Researcher: The target is a bacterial protein containing a class 1 helix-hairpin-helix DNA-binding motif, and the binder is an antibody Fv.

Target: MIDINTASASRLDELPGIGPGKAQAIVAYRQANGPFRTPEELKKVKGIGQKTYDGLKDRITASAAP

Starting design: VH: QVQLVQSGAEVKKPGSSVKVSCKASGGGDFIKGISWVRQAPGQGLEWMGWIGPITSYINYAQKFQGRVIITADESSNTAYMELNSLKSEDTAVYYCAKLIVLVEFQRGDIHIEIKFIWGQGTMVTVSS VL: DIVLTQTPLSLPVSLGDQASISCRSSQSLLDSDDFINLHWYLQKPGQSPKLLIYKASNRASGVPDRFSGSGSGTDFTLKISRVEAEDLGVYFCSQWSYFKGETFGAGTKLELK

The two are predicted to dock like this:
């Protein structure tokens, strides 16, 4: 399980459908907007739609910030 | 172009409070995600706190925890920073600022641009 | 907890000189590999800070080519290839984390000899 609120871009890059560009977009999004409240909020990141999310949803969590 | 416009200068007595406003103008819904930073005369920049746009997540700098209240009113497109129990050491220019992230996908590549939009600053003088 | 240490604190130059300013972080900023949250600002007297460089090495819109940033991990550098009069002022490095907050270096005053 990869935590989308704390994982590095290189760790996020390991997710299906997530390359280096989308991994950086995830990190940029959370730095601008704060932590994701649910895994589903990953779809708010540009370039991550429902199809991409469905392929990775079982591999991620969105924990409260440490 | 988006601008952050702050309330005017204030002169306060020790022990009182100040509430500085920061209004987004020039378009869009940009009051979300506001950071507050101050600068005492001749000194460096000191971060005070941030209110996040989506989660109502608030992070206060430890130095100001318990004295600072950061809020946002989306209906008026205005953020506020209130600092209580003022001391002469609190004399400073107070800035609001916003981080904006722009993401573009361009044929097998990604471009991430970061902008920081700063208000003009609000001088708060604390003197007896 | 992150401390940014800038050197030098004062940098006297002649116009046309190359200038180099260092920023060292007490902790590595590599948590986000290619997304380094270290930025550079210029503040002129009586003005708000203006972003020059974001993510260690990217020039902000409208910033001249004579400015460049480099570094990763704990050590970062801002360079000005040919100092012009409008470049004088105080330079700050910063890091941003929604969770850890924002940290600024103490500033480097770029001034004429």
């Amino acid at each position: 399980m990869i935590d989308i609120n704390t994982a590095s871009a290189s760790r996020l890059d390991e997710l299906p459908g997530i390359g280096p560009g989308k991994a950086q977009a995830i990190v940029a999004y959370r730095q601008a907007n704060g932590p994701f409240r649910t895994p589903e909020e990953l779809k708010k990141v540009k370039g991550i739609g429902q199809k991409t999310y469905d392929g990775l949803k079982d591999r991620i969590t969105a924990s409260a910030a440490p | 172009q988006v601008q952050l416009v702050q309330s005017g200068a204030e002169v306060k007595k020790p022990g009182s409070s100040v509430k500085v406003s920061c209004k987004a103008s020039g378009g869009g819904d940009f009051i979300k995600g506001i950071s507050w930073v101050r600068q005492a005369p001749g000194q460096g920049l000191e971060w005070m706190g941030w209110i996040g746009p989506i989660t109502s997540y608030i992070n206060y700098a430890q130095k100001f925890q318990g004295r600072v209240i950061i809020t946002a009113d989306e209906s008026s497109n205005t953020a506020y920073m209130e600092l209580n129990s003022l001391k002469s050491e609190d004399t400073a220019v107070y800035y609001c600022a916003k981080l904006i992230v722009l993401v573009e996908f361009q044929r097998g590549d990604i471009h991430i641009e970061i902008k920081f939009i700063w208000g003009q600053g609000t001088m708060v003088t604390v003197s007896s | 907890d992150i401390v940014l240490t800038q050197t030098p604190l004062s940098l006297p130059v002649s116009l046309g000189d190359q200038a180099s300013i260092s920023c060292r972080s007490s902790q590595s900023l590599l948590d986000s590999d290619d997304f380094i949250n270290l930025h550079w600002y210029l503040q002129k007297p009586g003005q708000s800070p203006k972003l020059l460089i974001y993510k260690a090495s990217n020039r902000a819109s409208g910033v001249p080519d004579r400015f460049s940033g480099s570094g990763s991990g704990t050590d970062f550098t801002l360079k000005i290839s040919r100092v012009e009069a409008e470049d004088l002022g105080v330079y700050f490095c910063s890091q941003w984390s929604y969770f850890k907050g924002e940290t600024f270096g103490a500033g480097t005053k770029l001034e004429l000899k």

Where do they meet?

Modeller: All structures and binding outcomes here are computed, not measured. H: and L: mark the heavy and light chains, each numbered sequentially; unprefixed residues are the target's. CDR-H3 lies along the helix from Gly21 to Ala32 and reaches the loop at Lys46. CDR-H2 covers Ala32 to Pro35, while the light chain meets Val27 to Pro35 and both ends of the target. Each step is compared with the parent, the best design so far.

Researcher: The first step takes H: threonine 55 to asparagine, H: leucine 99 to methionine, H: aspartate 109 to glycine and H: isoleucine 110 to alanine. Is that neutral for binding?

Modeller: No, it's predicted to be beneficial, and becomes the parent. H:Ile110 lay against Gly21 and Ala25; alanine keeps Gly21 and adds a backbone hydrogen bond to Gln24, while H:Phe105 spreads onto Gly21 and Ala25. H:Gly109 grazes the helix where aspartate had no lasting contact. H:Met99 still meets Ala32, position 55 stays clear, and L:Tyr98 loses its backbone bond to Gln31. Smaller residues may let CDR-H3 settle closer, though no replacement is isolated.

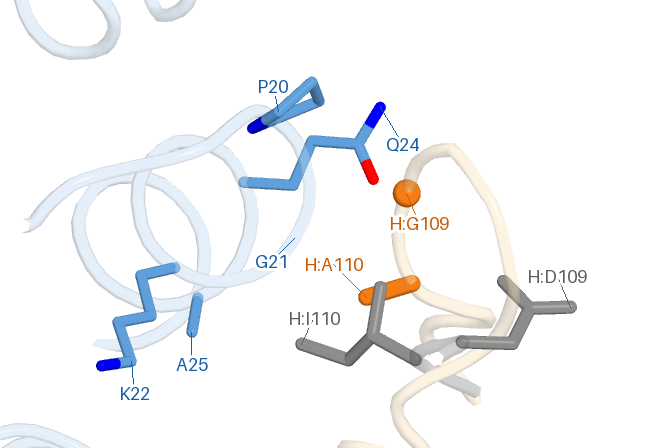
H: isoleucine 110 to alanine and H: aspartate 109 to glycine near Pro20, Gly21, Gln24 and Ala25, with old side chains gray, new ones orange and target residues blue. Only one of the repeated predictions is pictured each time, with dashes for its possible hydrogen bonds; only those that persist from model to model count as bonds in the text.

Researcher: How does binding shift, if at all, with H: methionine 99 to tyrosine, L: phenylalanine 35 to isoleucine and L: phenylalanine 99 to leucine?

Modeller: Predicted binding shifts sharply downward. In the parent, H:Met99 rests on Ala32, L:Phe35 covers Val27, Ala28 and Gln31, and L:Phe99 meets Pro66. The variant has no reliable placement, so I can only suspect crowding by tyrosine or lost cover on the helix.

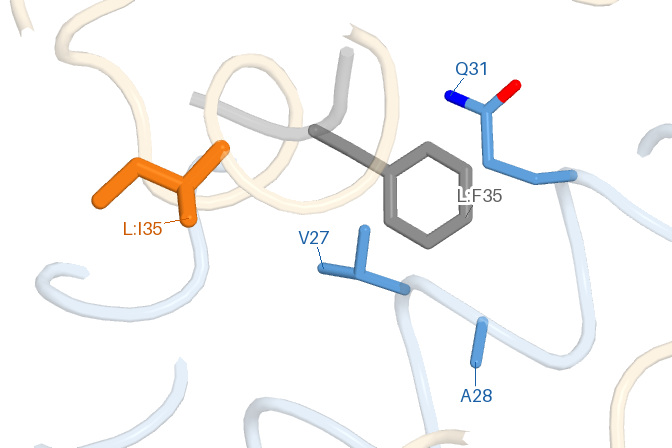
L: phenylalanine 35 to isoleucine beside Val27, Ala28 and Gln31.

Researcher: What would you expect from H: valine 101 to phenylalanine with H: phenylalanine 105 to glutamate?

Modeller: Expect weaker binding. H:Phe105 spans Gly21, Lys22, Ala25, Lys46 and Gly47; glutamate forms a salt bridge with Lys22 but otherwise keeps only Gly21. H:Phe101 adds Gln31 to valine's Ala28 and Ala32, while H:Met99 leaves Ala32 and H:Val103 loses its backbone bond to Lys46. An exposed charge pair probably cannot repay the ring's broad packing.

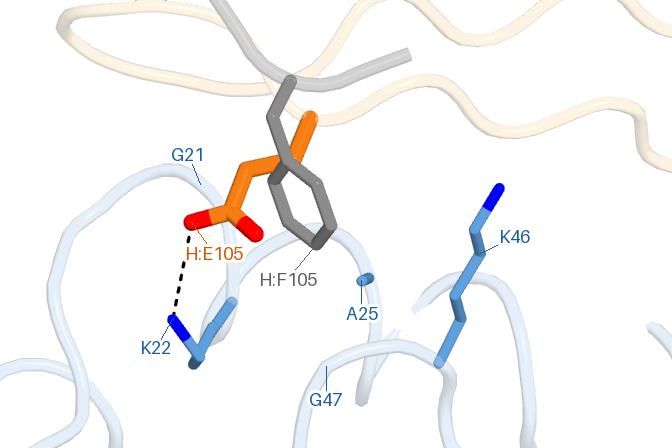
H: phenylalanine 105 to glutamate among Gly21, Lys22, Ala25, Lys46 and Gly47.

Researcher: With H: isoleucine 54 to tryptophan, H: valine 103 to glutamate and H: phenylalanine 105 to glutamine, does the binder hold on any differently?

Modeller: Yes, it's predicted to lose much of its hold, and no dependable arrangement emerges. H:Ile54 only skims Arg37, but H:Val103 and H:Phe105 together cover Ala25 and the Lys46 loop. Making both polar plausibly removes a hydrophobic anchor.

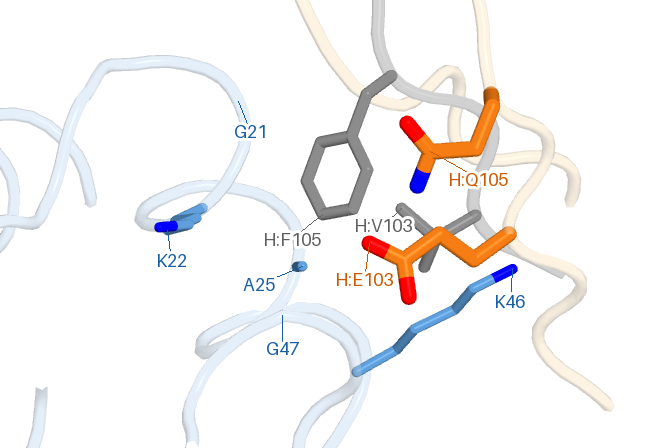
H: phenylalanine 105 to glutamine and H: valine 103 to glutamate near Lys22, Ala25 and Lys46.

Researcher: True or false: H: proline 53 to aspartate, H: valine 103 to tyrosine, H: phenylalanine 105 to glutamate and L: aspartate 33 to valine would together outperform the parent.

Modeller: False, they're predicted to underperform badly. H:Asp53 trades proline's contact with Asn33 for a salt bridge to Arg37, and L:Val33 moves in on Ser8 and bonds to Ala9's backbone. But H:Glu105 has no lasting contact, H:Tyr103 meets Ala25 and Lys46 without valine's backbone bond, and H:Ala110 loses its bond to Gln24. Peripheral gains apparently cannot offset a loosened CDR-H3.

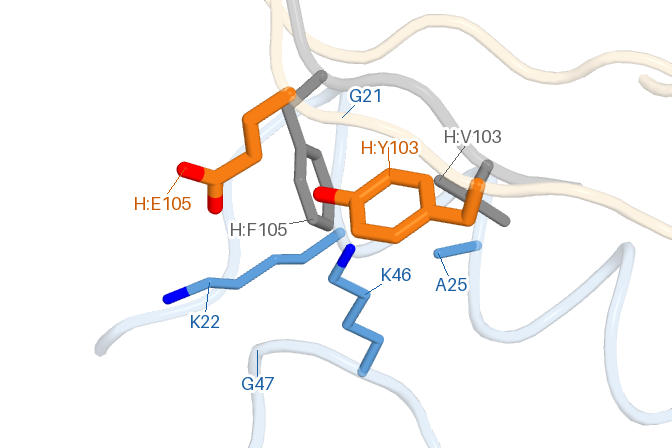
H: valine 103 to tyrosine and H: phenylalanine 105 to glutamate near Lys22, Ala25 and Lys46.

Researcher: Is it favourable to combine H: tryptophan 50 to phenylalanine, H: valine 103 to proline and L: serine 32 to aspartate?

Modeller: No, the prediction is unfavourable, and the binder docks differently. Position 50 moves from Asn33 and Gly34 to Ala65 and Pro66, and position 103 from Ala25 and Lys46 to Pro39, Lys57 and Ile60. L:Asp32 loses serine's faint touch on Ser8 and Arg30. Proline restricts the backbone and has no amide hydrogen, so it may not suit a position that bonds to Lys46 through its backbone.

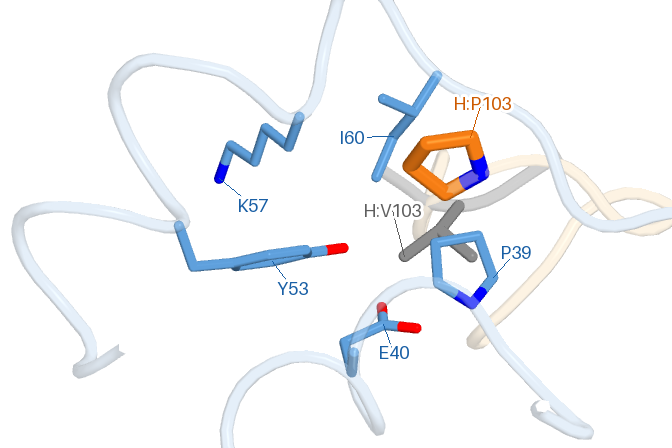
H: valine 103 to proline near Pro39, Lys57 and Ile60, with the old binder laid onto the new pose.

Researcher: Is H: phenylalanine 105 to tyrosine with L: serine 32 to threonine a neutral change?

Modeller: Yes, about neutral in the prediction, so the parent stays. Tyrosine keeps all the ring's contacts and adds a hydrogen bond to Lys46's backbone. Meanwhile H:Ala110 loses its bond to Gln24, and L:Thr32 sits clear of the target. The ring seems to matter more than the hydroxyl.

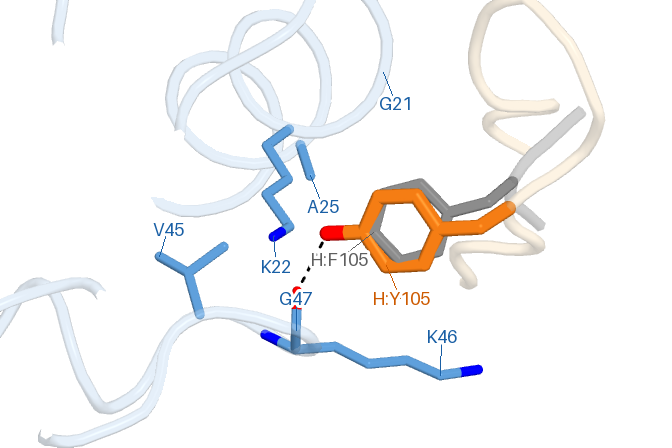
H: phenylalanine 105 to tyrosine among Gly21, Lys22, Ala25, Lys46 and Gly47.

Researcher: Which way does binding shift with L: tyrosine 98 to glutamate and L: phenylalanine 99 to glutamate?

Modeller: Steeply downward, by prediction. These CDR-L3 rings lie on Gln31, Gly34 and Pro35, and on Pro66, respectively. The variant cannot be placed with confidence, but prolines and glycine offer flat surface and no balancing charge, which probably suits adjacent carboxylates poorly.

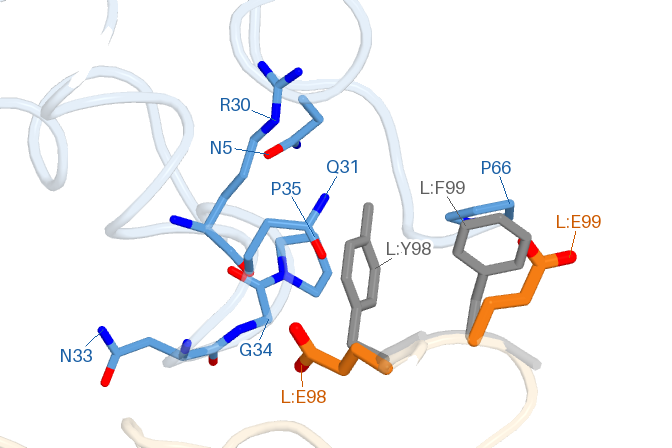
L: tyrosine 98 to glutamate and L: phenylalanine 99 to glutamate near Gln31, Gly34, Pro35 and Pro66, with the variant laid onto the parent's pose.

Researcher: What would you expect from H: valine 101 to isoleucine, H: glycine 109 to serine and H: alanine 110 to leucine?

Modeller: Weaker binding, most likely. H:Ile101 keeps valine's contacts with Ala28 and Ala32. H:Ser109 leaves the helix, and H:Leu110 touches Gly21 and Gln24 without alanine's backbone bond. L:Tyr98 regains its bond to Gln31, but H:Met99, H:Phe105 and H:Ile112 each lose some packing. Extra bulk at 109 and 110 may prop the loop away.

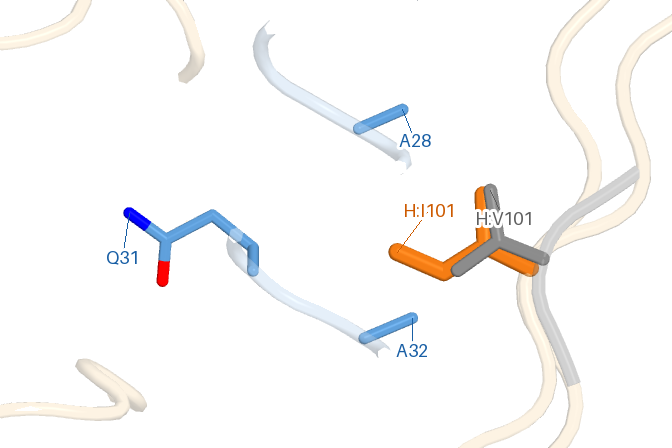
H: valine 101 to isoleucine beside Ala28, Gln31 and Ala32.

Researcher: Does the hold change with H: serine 56 to asparagine, H: tyrosine 57 to glycine and H: phenylalanine 105 to leucine?

Modeller: Yes, the modelled hold weakens. Glycine gives up H:Tyr57's packing on Pro35 and Ala65, and H:Asn56 loses a marginal touch on Arg37. H:Leu105 keeps Gly21, Lys22 and Lys46 but misses Ala25 and Gly47. Either lost ring could be responsible, despite new light-chain contacts at Ala9 and Pro35.

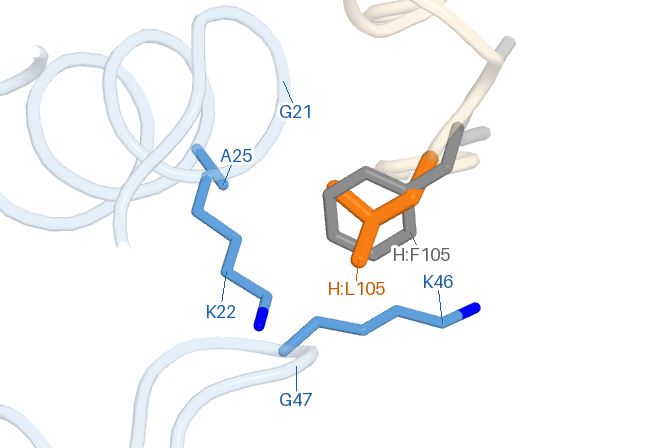
H: phenylalanine 105 to leucine among Gly21, Lys22, Ala25, Lys46 and Gly47.

Researcher: True or false: H: tryptophan 50 to threonine, H: glycine 109 to asparagine, L: serine 32 to asparagine and L: tyrosine 98 to histidine would beat the parent.

Modeller: False, they're predicted to fall far short, with no trustworthy docking. H:Gly109 and L:Ser32 only brush the target, whereas H:Trp50 and L:Tyr98 share the stretch from Gln31 to Pro35. Shrinking both aromatics may leave that turn poorly covered.

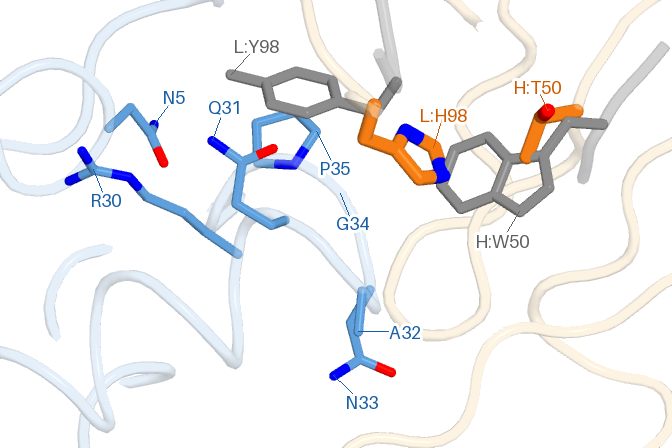
L: tyrosine 98 to histidine and H: tryptophan 50 to threonine near Gln31, Asn33, Gly34 and Pro35.

Researcher: Would H: arginine 107 to glycine, H: glycine 109 to serine, L: serine 32 to glutamate and L: phenylalanine 35 to isoleucine be favourable?

Modeller: No, they're computed to be unfavourable. L:Ile35 keeps Ala28 but loses the ring's reach to Val27 and Gln31. Position 107 stays out of contact, L:Glu32 stands clear, and H:Ser109 just skims Gly21. H:Phe105 also loses Ala25, and H:Ala110 its bond to Gln24. Thinner coverage of the helix is a plausible cause.

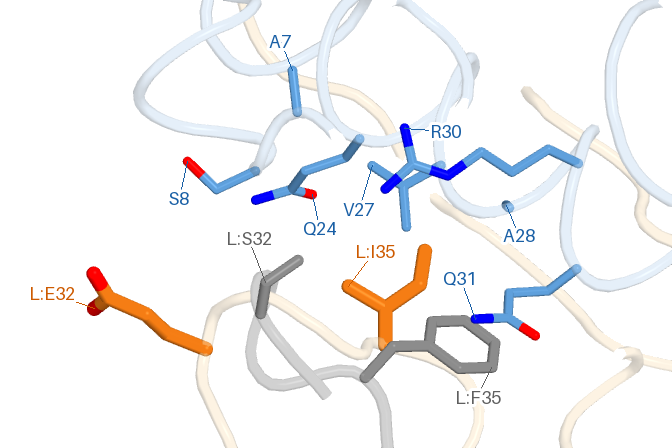
L: phenylalanine 35 to isoleucine and L: serine 32 to glutamate near Ser8, Val27, Ala28, Arg30 and Gln31.

Researcher: Is H: lysine 32 to alanine with H: glycine 33 to isoleucine neutral?

Modeller: No, it's predicted to be highly beneficial, and becomes the parent. Neither CDR-H1 position held the target before. Now H:Ile33 packs against Ala32, Asn33 and Gly34 and forms a backbone-to-backbone hydrogen bond with Ala32, while H:Ala32 sits lightly alongside. H:Trp50 gives up Asn33 and Gly34, H:Ile33's neighbour on the helix, H:Val101, gives up Ala32, and L:Tyr98 regains its backbone bond to Gln31. Isoleucine seems to cap the helix end, though removing the lysine may also help.

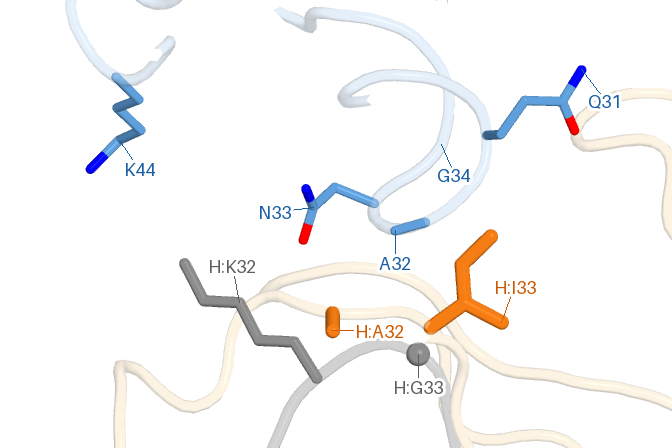
H: glycine 33 to isoleucine and H: lysine 32 to alanine near the target's Ala32, Asn33, Gly34 and Lys44.

Researcher: How does binding shift with H: isoleucine 112 to phenylalanine and L: serine 97 to methionine?

Modeller: It's predicted to shift downward. H:Phe112 adds Ala25 to isoleucine's Gln24 and Ala28, and L:Met97 grazes Gln31 as serine did. H:Val103 stops packing on Lys46, so the ring may crowd the loop, but the contacts don't clearly explain the drop.

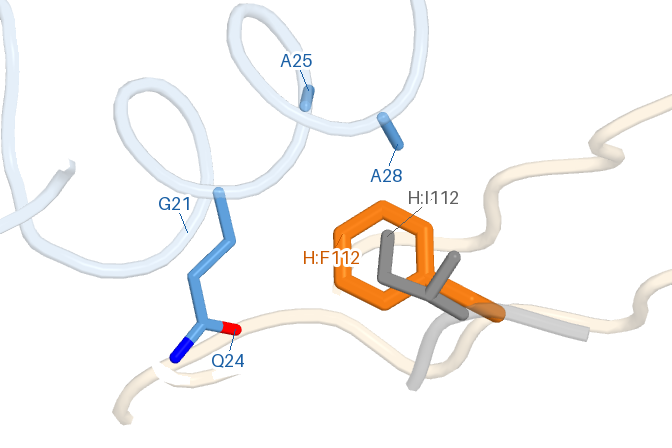
H: isoleucine 112 to phenylalanine beside Gln24, Ala25 and Ala28.

Researcher: What would you expect from H: valine 101 to isoleucine, H: glycine 108 to aspartate and L: phenylalanine 99 to leucine?

Modeller: Expect stronger binding; this becomes the parent. H:Ile101 extends from Ala28 to Tyr29. H:Asp108 still just brushes Pro20, and L:Leu99 keeps Pro66. Elsewhere, L:Asp31 gains a salt bridge with Arg30 and L:Asp34 meets Gln24. Isoleucine's reach may help, but none of these is isolated. H:Ile101 and L:Leu99 both appeared in losing steps, so their companions or the parent evidently matter.

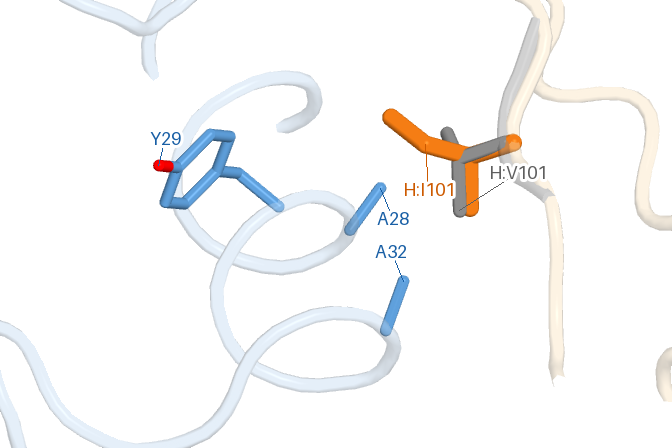
H: valine 101 to isoleucine beside Ala28, Tyr29 and Ala32.

Researcher: Does the binder hold on differently with H: isoleucine 33 to glutamine, H: tyrosine 57 to isoleucine and H: isoleucine 101 to leucine?

Modeller: Yes, its predicted hold is far weaker. H:Gln33 only grazes Asn33, losing isoleucine's packing and backbone bond. H:Ile57 keeps Pro35 but swaps Ala65 for Gly34, and H:Leu101 trades Tyr29 for Ala32. L:Asp31's salt bridge disappears too. Uncapping the helix end is my main suspect.

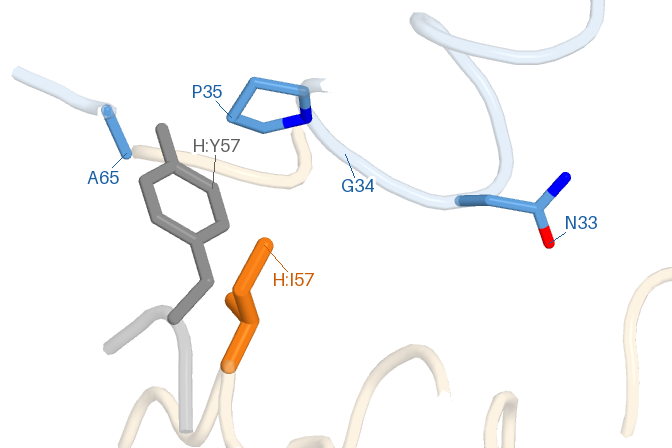
H: tyrosine 57 to isoleucine near Asn33, Gly34, Pro35 and Ala65.

Researcher: Which design comes out best?

Modeller: The current parent, which has a confidently modelled interface and is predicted to bind far better than the start. It carries H:Ala32, H:Ile33, H:Asn55, H:Met99, H:Ile101, H:Asp108, H:Gly109, H:Ala110 and L:Leu99.

Final design: VH: QVQLVQSGAEVKKPGSSVKVSCKASGGGDFIAIISWVRQAPGQGLEWMGWIGPINSYINYAQKFQGRVIITADESSNTAYMELNSLKSEDTAVYYCAKMIILVEFQRDGAHIEIKFIWGQGTMVTVSS VL: DIVLTQTPLSLPVSLGDQASISCRSSQSLLDSDDFINLHWYLQKPGQSPKLLIYKASNRASGVPDRFSGSGSGTDFTLKISRVEAEDLGVYFCSQWSYLKGETFGAGTKLELK

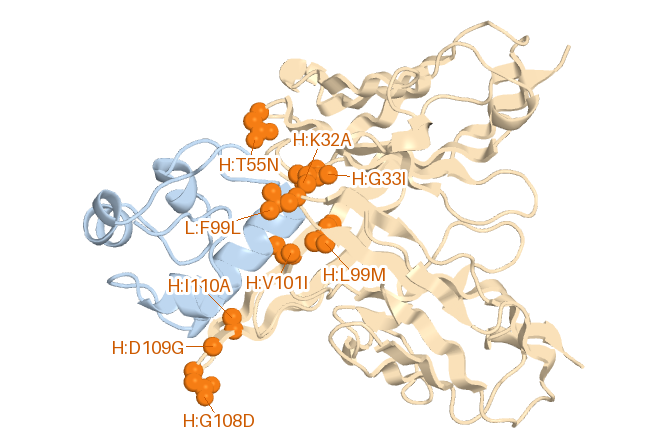
The whole final complex, with the target pale blue, the binder pale orange and side chains that differ from the start as orange spheres.

Researcher: What does this target want from a binder?

Modeller: The predictions favour close, mostly hydrophobic cover along the Gly21 to Asn33 helix and its flanking loops. They favour H:Ile33 at the helix end, aliphatic H:Met99, H:Ile101 and H:Ile112 along its alanine-rich face, and H:Val103 bonding to Lys46 through its backbone. H:105 suits phenylalanine or tyrosine, and small residues at H:109 and H:110 appear to keep the loop close. Rings are favoured at L:35 over Val27, and at H:57 and L:98 around Pro35, while leucine suffices at L:99.

Polar partners complete the modelled interface: H:Asp29 with Lys44, L:Asp31 with Arg30, and L:Asn37 and L:Trp96 with Gln31. The predictions disfavour trading central packing for charged or polar side chains, even where a salt bridge forms, and adding bulk where CDR-H3 already fits. Since every step combines replacements, these preferences for individual positions remain inferences.